Changing a minibinder against a bacterial MORN repeat protein

The target is a bacterial MORN repeat protein, or possibly one domain of it.

Target sequence: MSSLYTWGGTYFGKRQGDSLFTLNGVEAGRFRGDEVFGSDGSYLGELKSGKLITNTSKGSRRASSFAGRSQVGHVGSVGRVGTVMIAGYEDFPGPDSFR

Starting binder sequence: GLTYKDVNRFRALMAKVLRRKFGSVLSEEHIDKLLDLIVDYMVDNPKDMLNFLKTGYISDSLMDKIMREKKKENPGIYALYKKAKQ

Here is the predicted structure of the unmutated complex.
């Protein structure tokens, strides 16, 4: 299943190969193993139990930048009931954060 | 094309359909997993999603097709779907 939800339960979009896309086709990031990096090379988060989450201790991790646009937007609607949050983590950015 | 509003509305309405059809035989956890597979199909097949949003109905033949396509992804949910359908 290529569709991914955030830990908080928001439908995010689709993984295609190592690319993470929003529903609108915006490439929000790229996977490096289970970790997702934005177009500027910043760590965005990672897969945990098949869901997107952000480990707050990894904020300094970097990868190579890539050609694409990510734009900040307002938070999208909740799609399903979220999972209980884990200490040291925060939810993955909502898809409206990428435009 | 599809919007996040379409996907959210689809998920909410399809959840009601699945609970009505299967709520006596499937747990909420199983219905949620079934719903995840259906949404995954529908975001790749927007005509089918939009038709459901317009009509409120999904045929048994389309449901069977979706579940056959998603069988490898979750064989356990496929088996539960087949049993619950009887």
């Amino acid at each position: 299943m290529s569709s991914l939800y955030t830990w908080g339960g928001t439908y995010f979009g689709k993984r295609q190969g190592d690319s993470l896309f929003t529903l609108n086709g915006v490439e929000a990031g790229r996977f490096r193993g289970d970790e997702v990096f934005g177009s500027d090379g910043s760590y965005l988060g990672e897969l945990k139990s098949g869901k997107l989450i952000t480990n707050t201790s990894k904020g300094s991790r970097r990868a190579s930048s890539f050609a694409g646009r990510s734009q900040v937007g307002h938070v999208g609607s909740v799609g399903r009931v979220g999972t209980v949050m884990i200490a040291g983590y925060e939810d993955f950015p909502g898809p409206d954060s990428f435009r | 094309g599809l919007t996040y509003k379409d996907v959210n509305r689809f998920r909410a309405l399809m959840a009601k359909v699945l609970r009505r059809k299967f709520g006596s035989v499937l747990s909420e956890e199983h219905i949620d997993k079934l719903l995840d597979l259906i949404v995954d199909y529908m975001v790749d097949n927007p005509k089918d999603m939009l038709n459901f949003l317009k009509t409120g109905y999904i045929s048994d033949s389309l449901m069977d097709k979706i579940m056959r396509e998603k069988k490898k992804e979750n064989p356990g949910i496929y088996a539960l779907y087949k049993k619950a359908k009887q």

Every structure and binding outcome here is predicted, and nothing has been measured.

The first design puts tryptophan in place of the binder's Asp32, a second-helix residue that grazes the target's Arg80. Its predicted affinity is compromised, so the starting binder remains the parent, the design on which changes are made. The model cannot place the variant reliably, leaving no new contacts to read. A bulky, neutral ring may suit the neighborhood of a positive arginine less well than a small acid does.

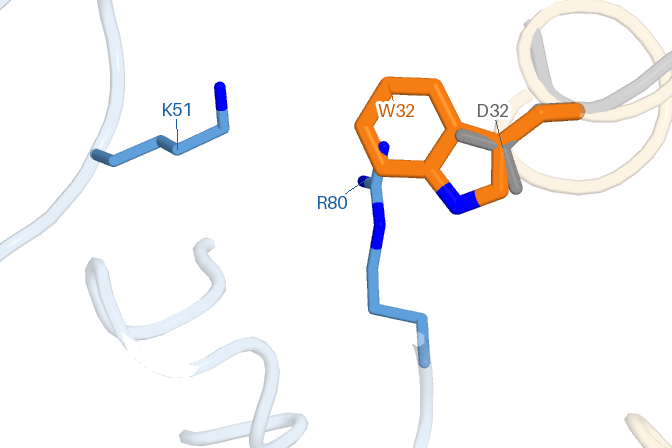
Tryptophan in place of Asp32, overlaid on the parent's pose near the target's Lys51 and Arg80, with the old side chain gray, the new one orange and target residues blue. Here and below, any dashes link polar atoms that lie close in one sampled model; the text goes by what most predictions agree on, which may be fewer bonds.

The next design has tyrosine in place of Thr3, a loop residue brushing the target's Leu23, and tryptophan in place of Val43, which rests against the target's Tyr11 and Leu23. If these changes are made, the binder is predicted to bind far worse, and the parent stays. No dependable pose emerges. Tryptophan may crowd a spot that valine already fills, though either change could be responsible.

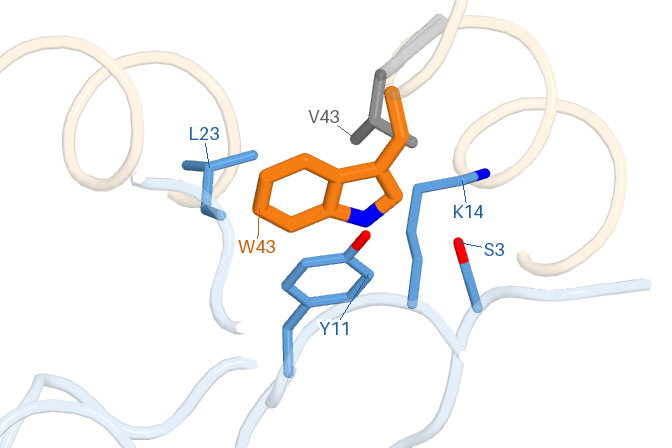
Tryptophan in place of Val43, overlaid near the target's Tyr11 and Leu23.

Now alanine goes in place of Tyr4, tyrosine in place of Asp36, valine in place of Leu37 and isoleucine in place of Val43. Tyr4, in the first helix, nestles among the target's Tyr11, Phe12, Leu23 and Pro95 and hydrogen bonds to the backbone of Phe12 and Leu23. Asp36 forms a salt bridge with the target's Arg80, Asp36 and Leu37 lie by its Met1, and Val43 meets its Tyr11 and Leu23. Swapped into the parent, these changes severely impair predicted binding and are dropped. The pose is uncertain, but losing both the tyrosine ring and a charge pair is a plausible cause.

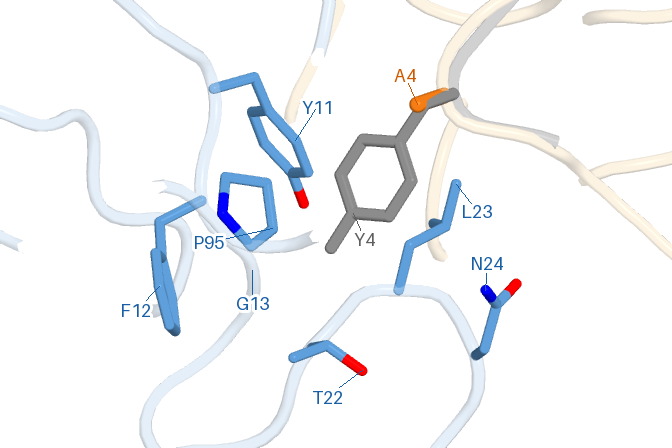
Alanine in place of Tyr4, overlaid among the target's Tyr11, Phe12, Leu23 and Pro95.

Serine goes in place of Asn8, a first-helix residue that skims the target's Ser77, Val78 and Gly79. Predicted affinity is improved, and this design becomes the parent. Ser8 settles against the target's Val78 and hydrogen bonds to the backbone of Gly79. In this pose, the shorter polar side chain probably fits more closely against that stretch of chain.

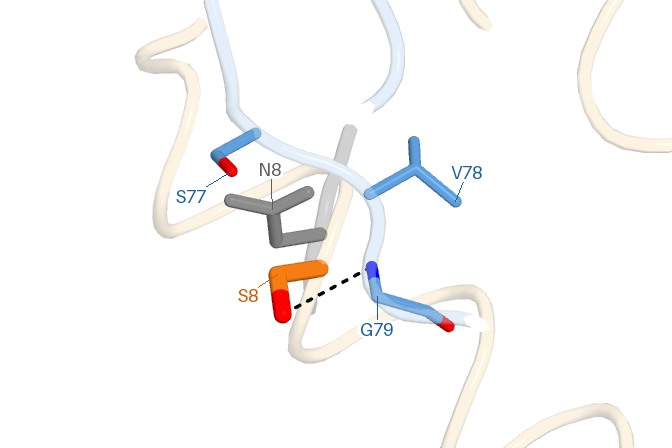
Serine in place of Asn8 beside the target's Ser77, Val78 and Gly79.

The next design puts glutamine in place of Arg11 and glutamate in place of Lys33. Arg11, in the first helix, hydrogen bonds to the target's Tyr5 but also lies against its positively charged Arg80, while Lys33 has no lasting contact. With these changes the binder is expected to bind better, and both are carried forward.

Gln11 hydrogen bonds to the backbone of the target's Gly9, Glu33 stays clear of the target, and the binder shifts. Its Asp32 now leans on the target's Arg80, and its Asp36 lies against Tyr5 with a backbone hydrogen bond. In exchange, Ser8 leaves the target's Val78, Val39 leaves its Tyr11 and Val43 leaves its Leu23. Relief of repulsion between the arginines is a likely reason for the gain, although both changes make the binder less positive and either could contribute.

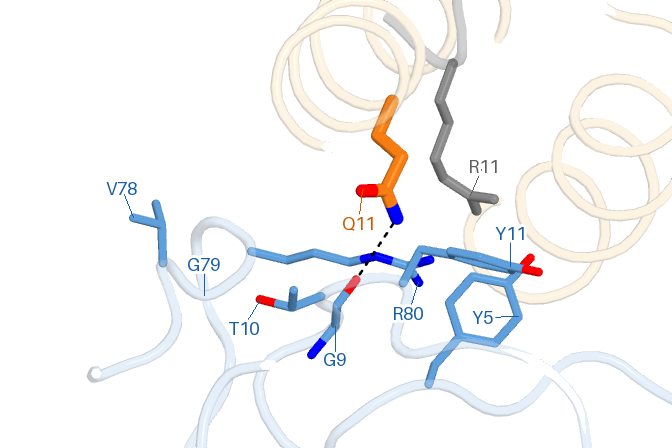
Glutamine in place of Arg11 near the target's Tyr5, Gly9 and Arg80.

Next come alanine in place of Thr3, tyrosine in place of Leu35, isoleucine in place of Val39 and glutamate in place of Asp44. Thr3 and Leu35 only brush the target's Leu23 and Arg80, respectively. Val39 now rests on the target's Tyr5, and Asp44 forms a salt bridge with its Lys14. The set sharply weakens modelled binding and is discarded. No reliable pose is found, but enlarging three side chains on the second helix may disturb its fit.

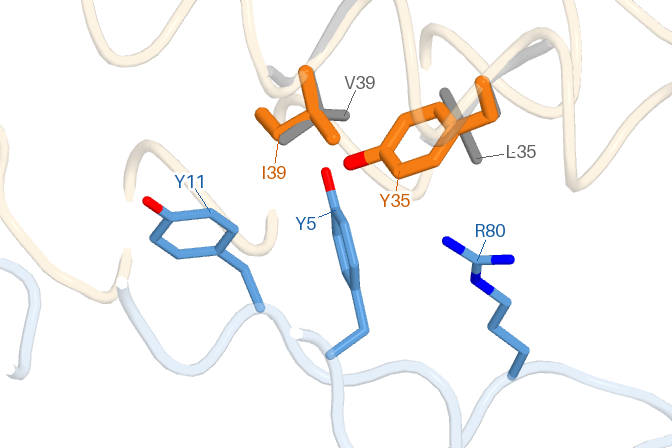
Isoleucine in place of Val39 and tyrosine in place of Leu35, overlaid near the target's Tyr5, Tyr11 and Arg80.

Another design has phenylalanine in place of Tyr4, methionine in place of Val7, isoleucine in place of Gln11 and tyrosine in place of Asp36. The old residues respectively bond to the target's Phe12 and Leu23 backbone, touch its Tyr11, bond to its Gly9, and pair with its Lys51 and Arg80. Predicted affinity is badly compromised, and the parent is kept. The model settles on no clear pose. Removing a hydroxyl, an amide and a charge together probably costs too many polar interactions.

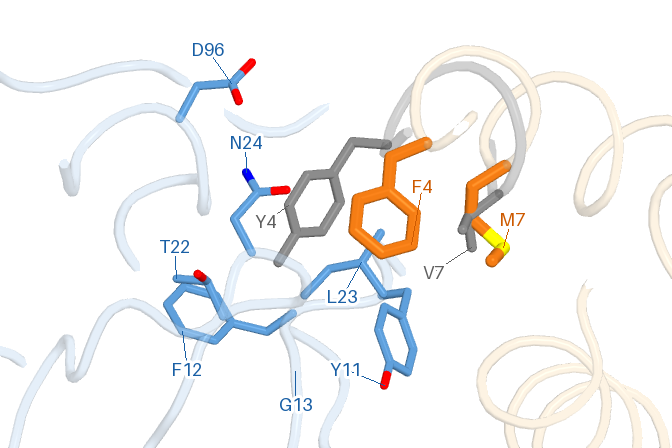
Phenylalanine in place of Tyr4 and methionine in place of Val7, overlaid near the target's Tyr11, Phe12 and Leu23.

Asparagine now goes in place of Ser8, arginine in place of Gln11, asparagine in place of Asp36 and methionine in place of Val43. Ser8 no longer has a stable contact, Gln11 bonds to the target's Gly9, Asp36 pairs with its Lys51 and Arg80, and Val43 touches its Tyr11. So changed, the binder is predicted to bind far worse, and the parent stands. The placement is unreliable, but adding a positive charge and removing a negative one near the target's Arg80 may both be unfavorable.

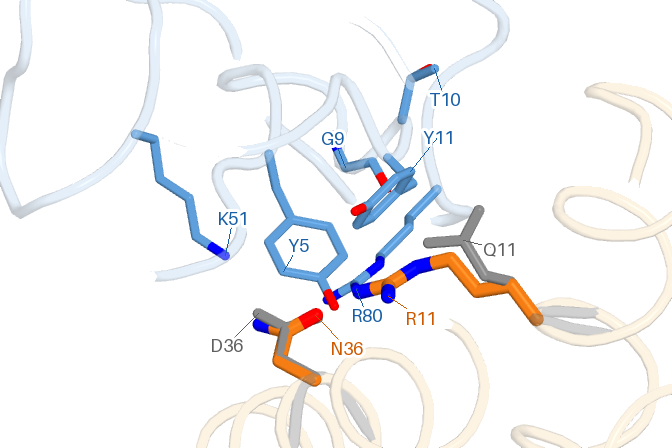
Arginine in place of Gln11 and asparagine in place of Asp36, overlaid near the target's Gly9, Lys51 and Arg80.

The next design has only threonine in place of Asp44, the second-helix partner of the target's Lys14. Swapped into the parent, it greatly impairs predicted binding and is not kept. No trustworthy pose remains. Threonine cannot form the salt bridge, which suggests that this charge pair helps hold the binder in place.

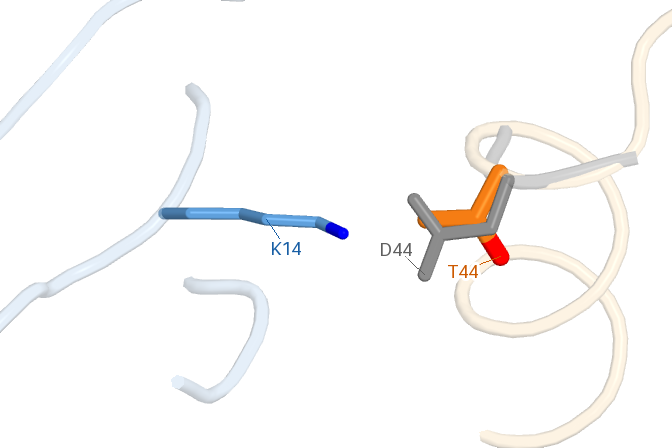
Threonine in place of Asp44, overlaid beside the target's Lys14.

Next, isoleucine goes in place of Val17, threonine in place of Leu35, serine in place of Asp40 and phenylalanine in place of Leu50. Val17 and Leu50 have no persistent target contact, Leu35 grazes the target's Arg80, and Asp40 hydrogen bonds to its Ser3. Predicted affinity is improved, making this the new parent.

Ser40 hydrogen bonds to the target's Tyr5, including a backbone bond. Thr35 still only grazes the target's Arg80, and Ile17 and Phe50 remain off the interface. Elsewhere, the binder's Leu2 gains contact with the target's Leu23, while Asp36 loses its salt bridge to Lys51. A small hydroxyl side chain reaching Tyr5 is an attractive explanation, but the credit belongs to the four changes together.

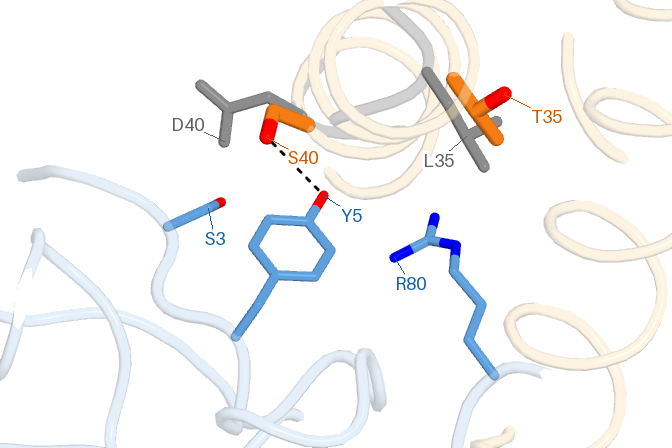
Serine in place of Asp40 and threonine in place of Leu35 near the target's Ser3, Tyr5 and Arg80.

The following design puts asparagine in place of both Ser8 and the third helix's Asp48, neither of which holds a steady target contact. If these changes are made, the binder is expected to bind about equally well, so the parent is retained. Asn8 just brushes the target's Thr10, and Asn48 makes no lasting contact. Serine's earlier advantage seems to have depended on the pose before the shift.

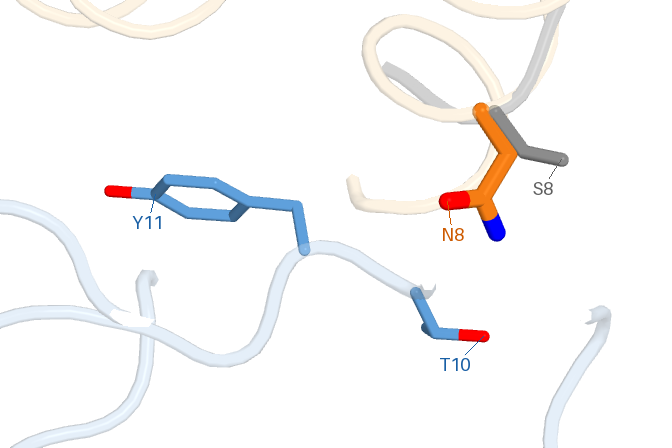
Asparagine in place of Ser8 near the target's Thr10 and Tyr11.

Now glutamate goes in place of Ser8, asparagine in place of Asp36, phenylalanine in place of Val43 and glutamate in place of Asp44. Ser8 is free of the target, Asp36 meets the target's Tyr5 and Arg80, Val43 its Tyr11 and Asp44 its Lys14. These changes strongly impair computed binding and are left behind. With the pose unresolved, the cause could be the lost charge at 36, the bulk at 43 or the longer acid at 44.

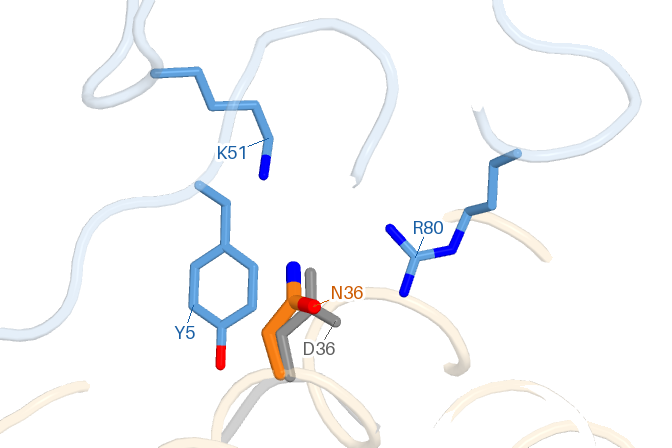
Asparagine in place of Asp36, overlaid near the target's Tyr5, Lys51 and Arg80.

The next design has just arginine in place of Gln11, which bonds to the backbone of the target's Gly9. Predicted affinity is heavily compromised, and glutamine stays. The model finds no convincing pose. The starting binder accommodated arginine here, but this isolated change shows that the present parent favors glutamine, probably because it hydrogen bonds without repelling the target's Arg80.

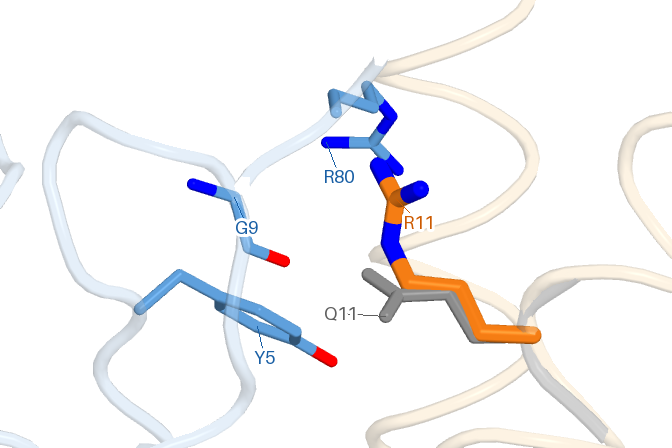
Arginine in place of Gln11, overlaid near the target's Tyr5, Gly9 and Arg80.

Another design puts asparagine in place of Leu2, phenylalanine in place of Tyr4, glutamate in place of Gln11 and leucine in place of Asp36. Leu2 touches the target's Leu23, Tyr4 bonds to its Phe12 and Leu23 backbone, Gln11 to its Gly9, and Asp36 pairs with its Arg80. With these changes the binder is predicted to bind much worse, so none is kept. No pose is dependable. Phenylalanine lacks tyrosine's hydroxyl and glutamate lacks glutamine's hydrogen bond donor, but the effects cannot be separated.

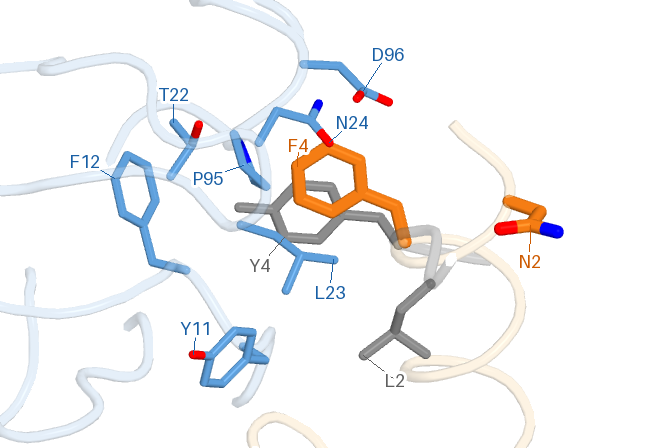
Phenylalanine in place of Tyr4 and asparagine in place of Leu2, overlaid near the target's Phe12, Leu23 and Pro95.

Next are valine in place of Leu2, aspartate in place of Tyr4, leucine in place of Thr35 and glutamate in place of Asp44. Leu2 and Tyr4 share the target's Leu23, Thr35 skims its Arg80, and Asp44 pairs with its Lys14. Swapped into the parent, the set greatly reduces predicted binding and is dropped. The pose is again uncertain, though a short acid seems a poor substitute for a ring among largely nonpolar neighbors.

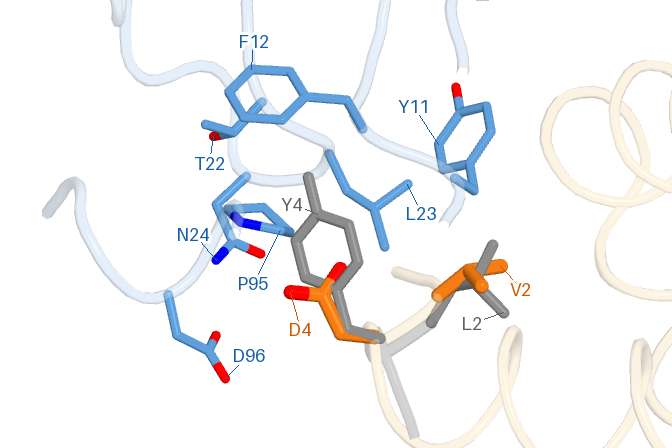
Aspartate in place of Tyr4 and valine in place of Leu2, overlaid near the target's Tyr11, Phe12 and Leu23.

Isoleucine then goes in place of Leu2, which lies on the target's Leu23, and glutamine in place of Asp36, which engages its Tyr5 and Arg80. Predicted affinity is severely compromised, and the parent is unchanged. The model gives no firm placement. Like every replacement tried at 36, glutamine removes the negative charge, a likely cost, although isoleucine's different branching may also matter.

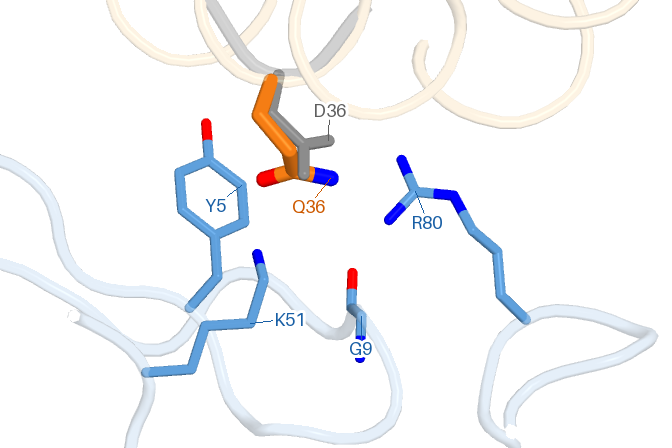
Glutamine in place of Asp36, overlaid near the target's Tyr5, Lys51 and Arg80.

The next design has histidine in place of Tyr4, which sits among the target's Tyr11, Phe12, Leu23 and Pro95, and proline in place of Asp44, the partner of its Lys14. If these changes are made, the binder is expected to bind far worse, and the parent stays. No credible pose results. Histidine may be too short for tyrosine's hydrogen bonds, while proline removes a salt bridge and can distort a helix.

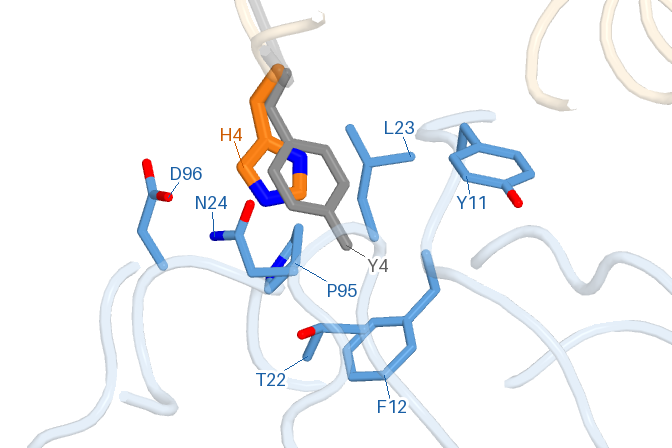
Histidine in place of Tyr4, overlaid among the target's Tyr11, Phe12, Leu23 and Pro95.

The best design overall carries Ser8, Gln11, Ile17, Glu33, Thr35, Ser40 and Phe50. It is predicted to bind far better than the starting binder, and its interface is modelled with confidence.

Final binder sequence: GLTYKDVSRFQALMAKILRRKFGSVLSEEHIDELTDLIVSYMVDNPKDMFNFLKTGYISDSLMDKIMREKKKENPGIYALYKKAKQ

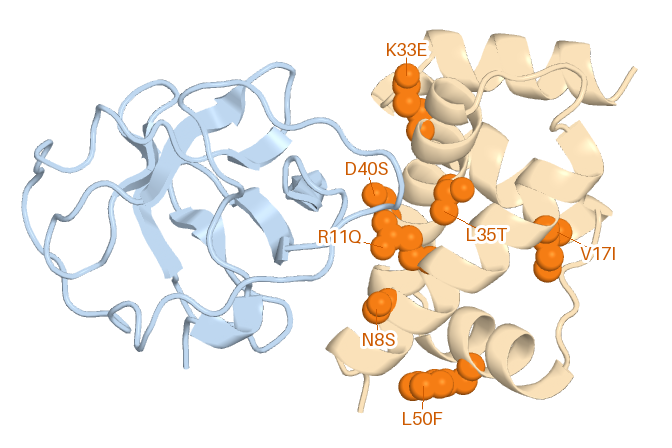
The final complex, with the target pale blue, the binder pale orange and side chains that differ from the start as orange spheres.

Against this target, the predictions favor a binder that engages through its first two helices. Tyrosine at binder position 4 combines a ring for the target's Tyr11, Phe12, Leu23 and Pro95 with hydrogen bonds to the target's backbone. Modest nonpolar side chains complete the fit: Leu2 on the target's Leu23, Val7 and Val43 on its Tyr11, and Val39 on its Tyr5. Neutral polar residues supply further hydrogen bonds, Gln11 to the target's Gly9 and Ser40 to its Tyr5. Aspartates meet the target's positive charges, with positions 32 and 36 pairing with Arg80 and position 44 with Lys14.

Single changes give the clearest warnings: the predictions disfavor tryptophan at 32, threonine at 44 and arginine at 11. Every design that replaces Tyr4 or Asp36, or enlarges Val43, is also predicted to bind much worse, though always alongside other changes. Position 8 appears more forgiving in the final pose, accepting either serine or asparagine.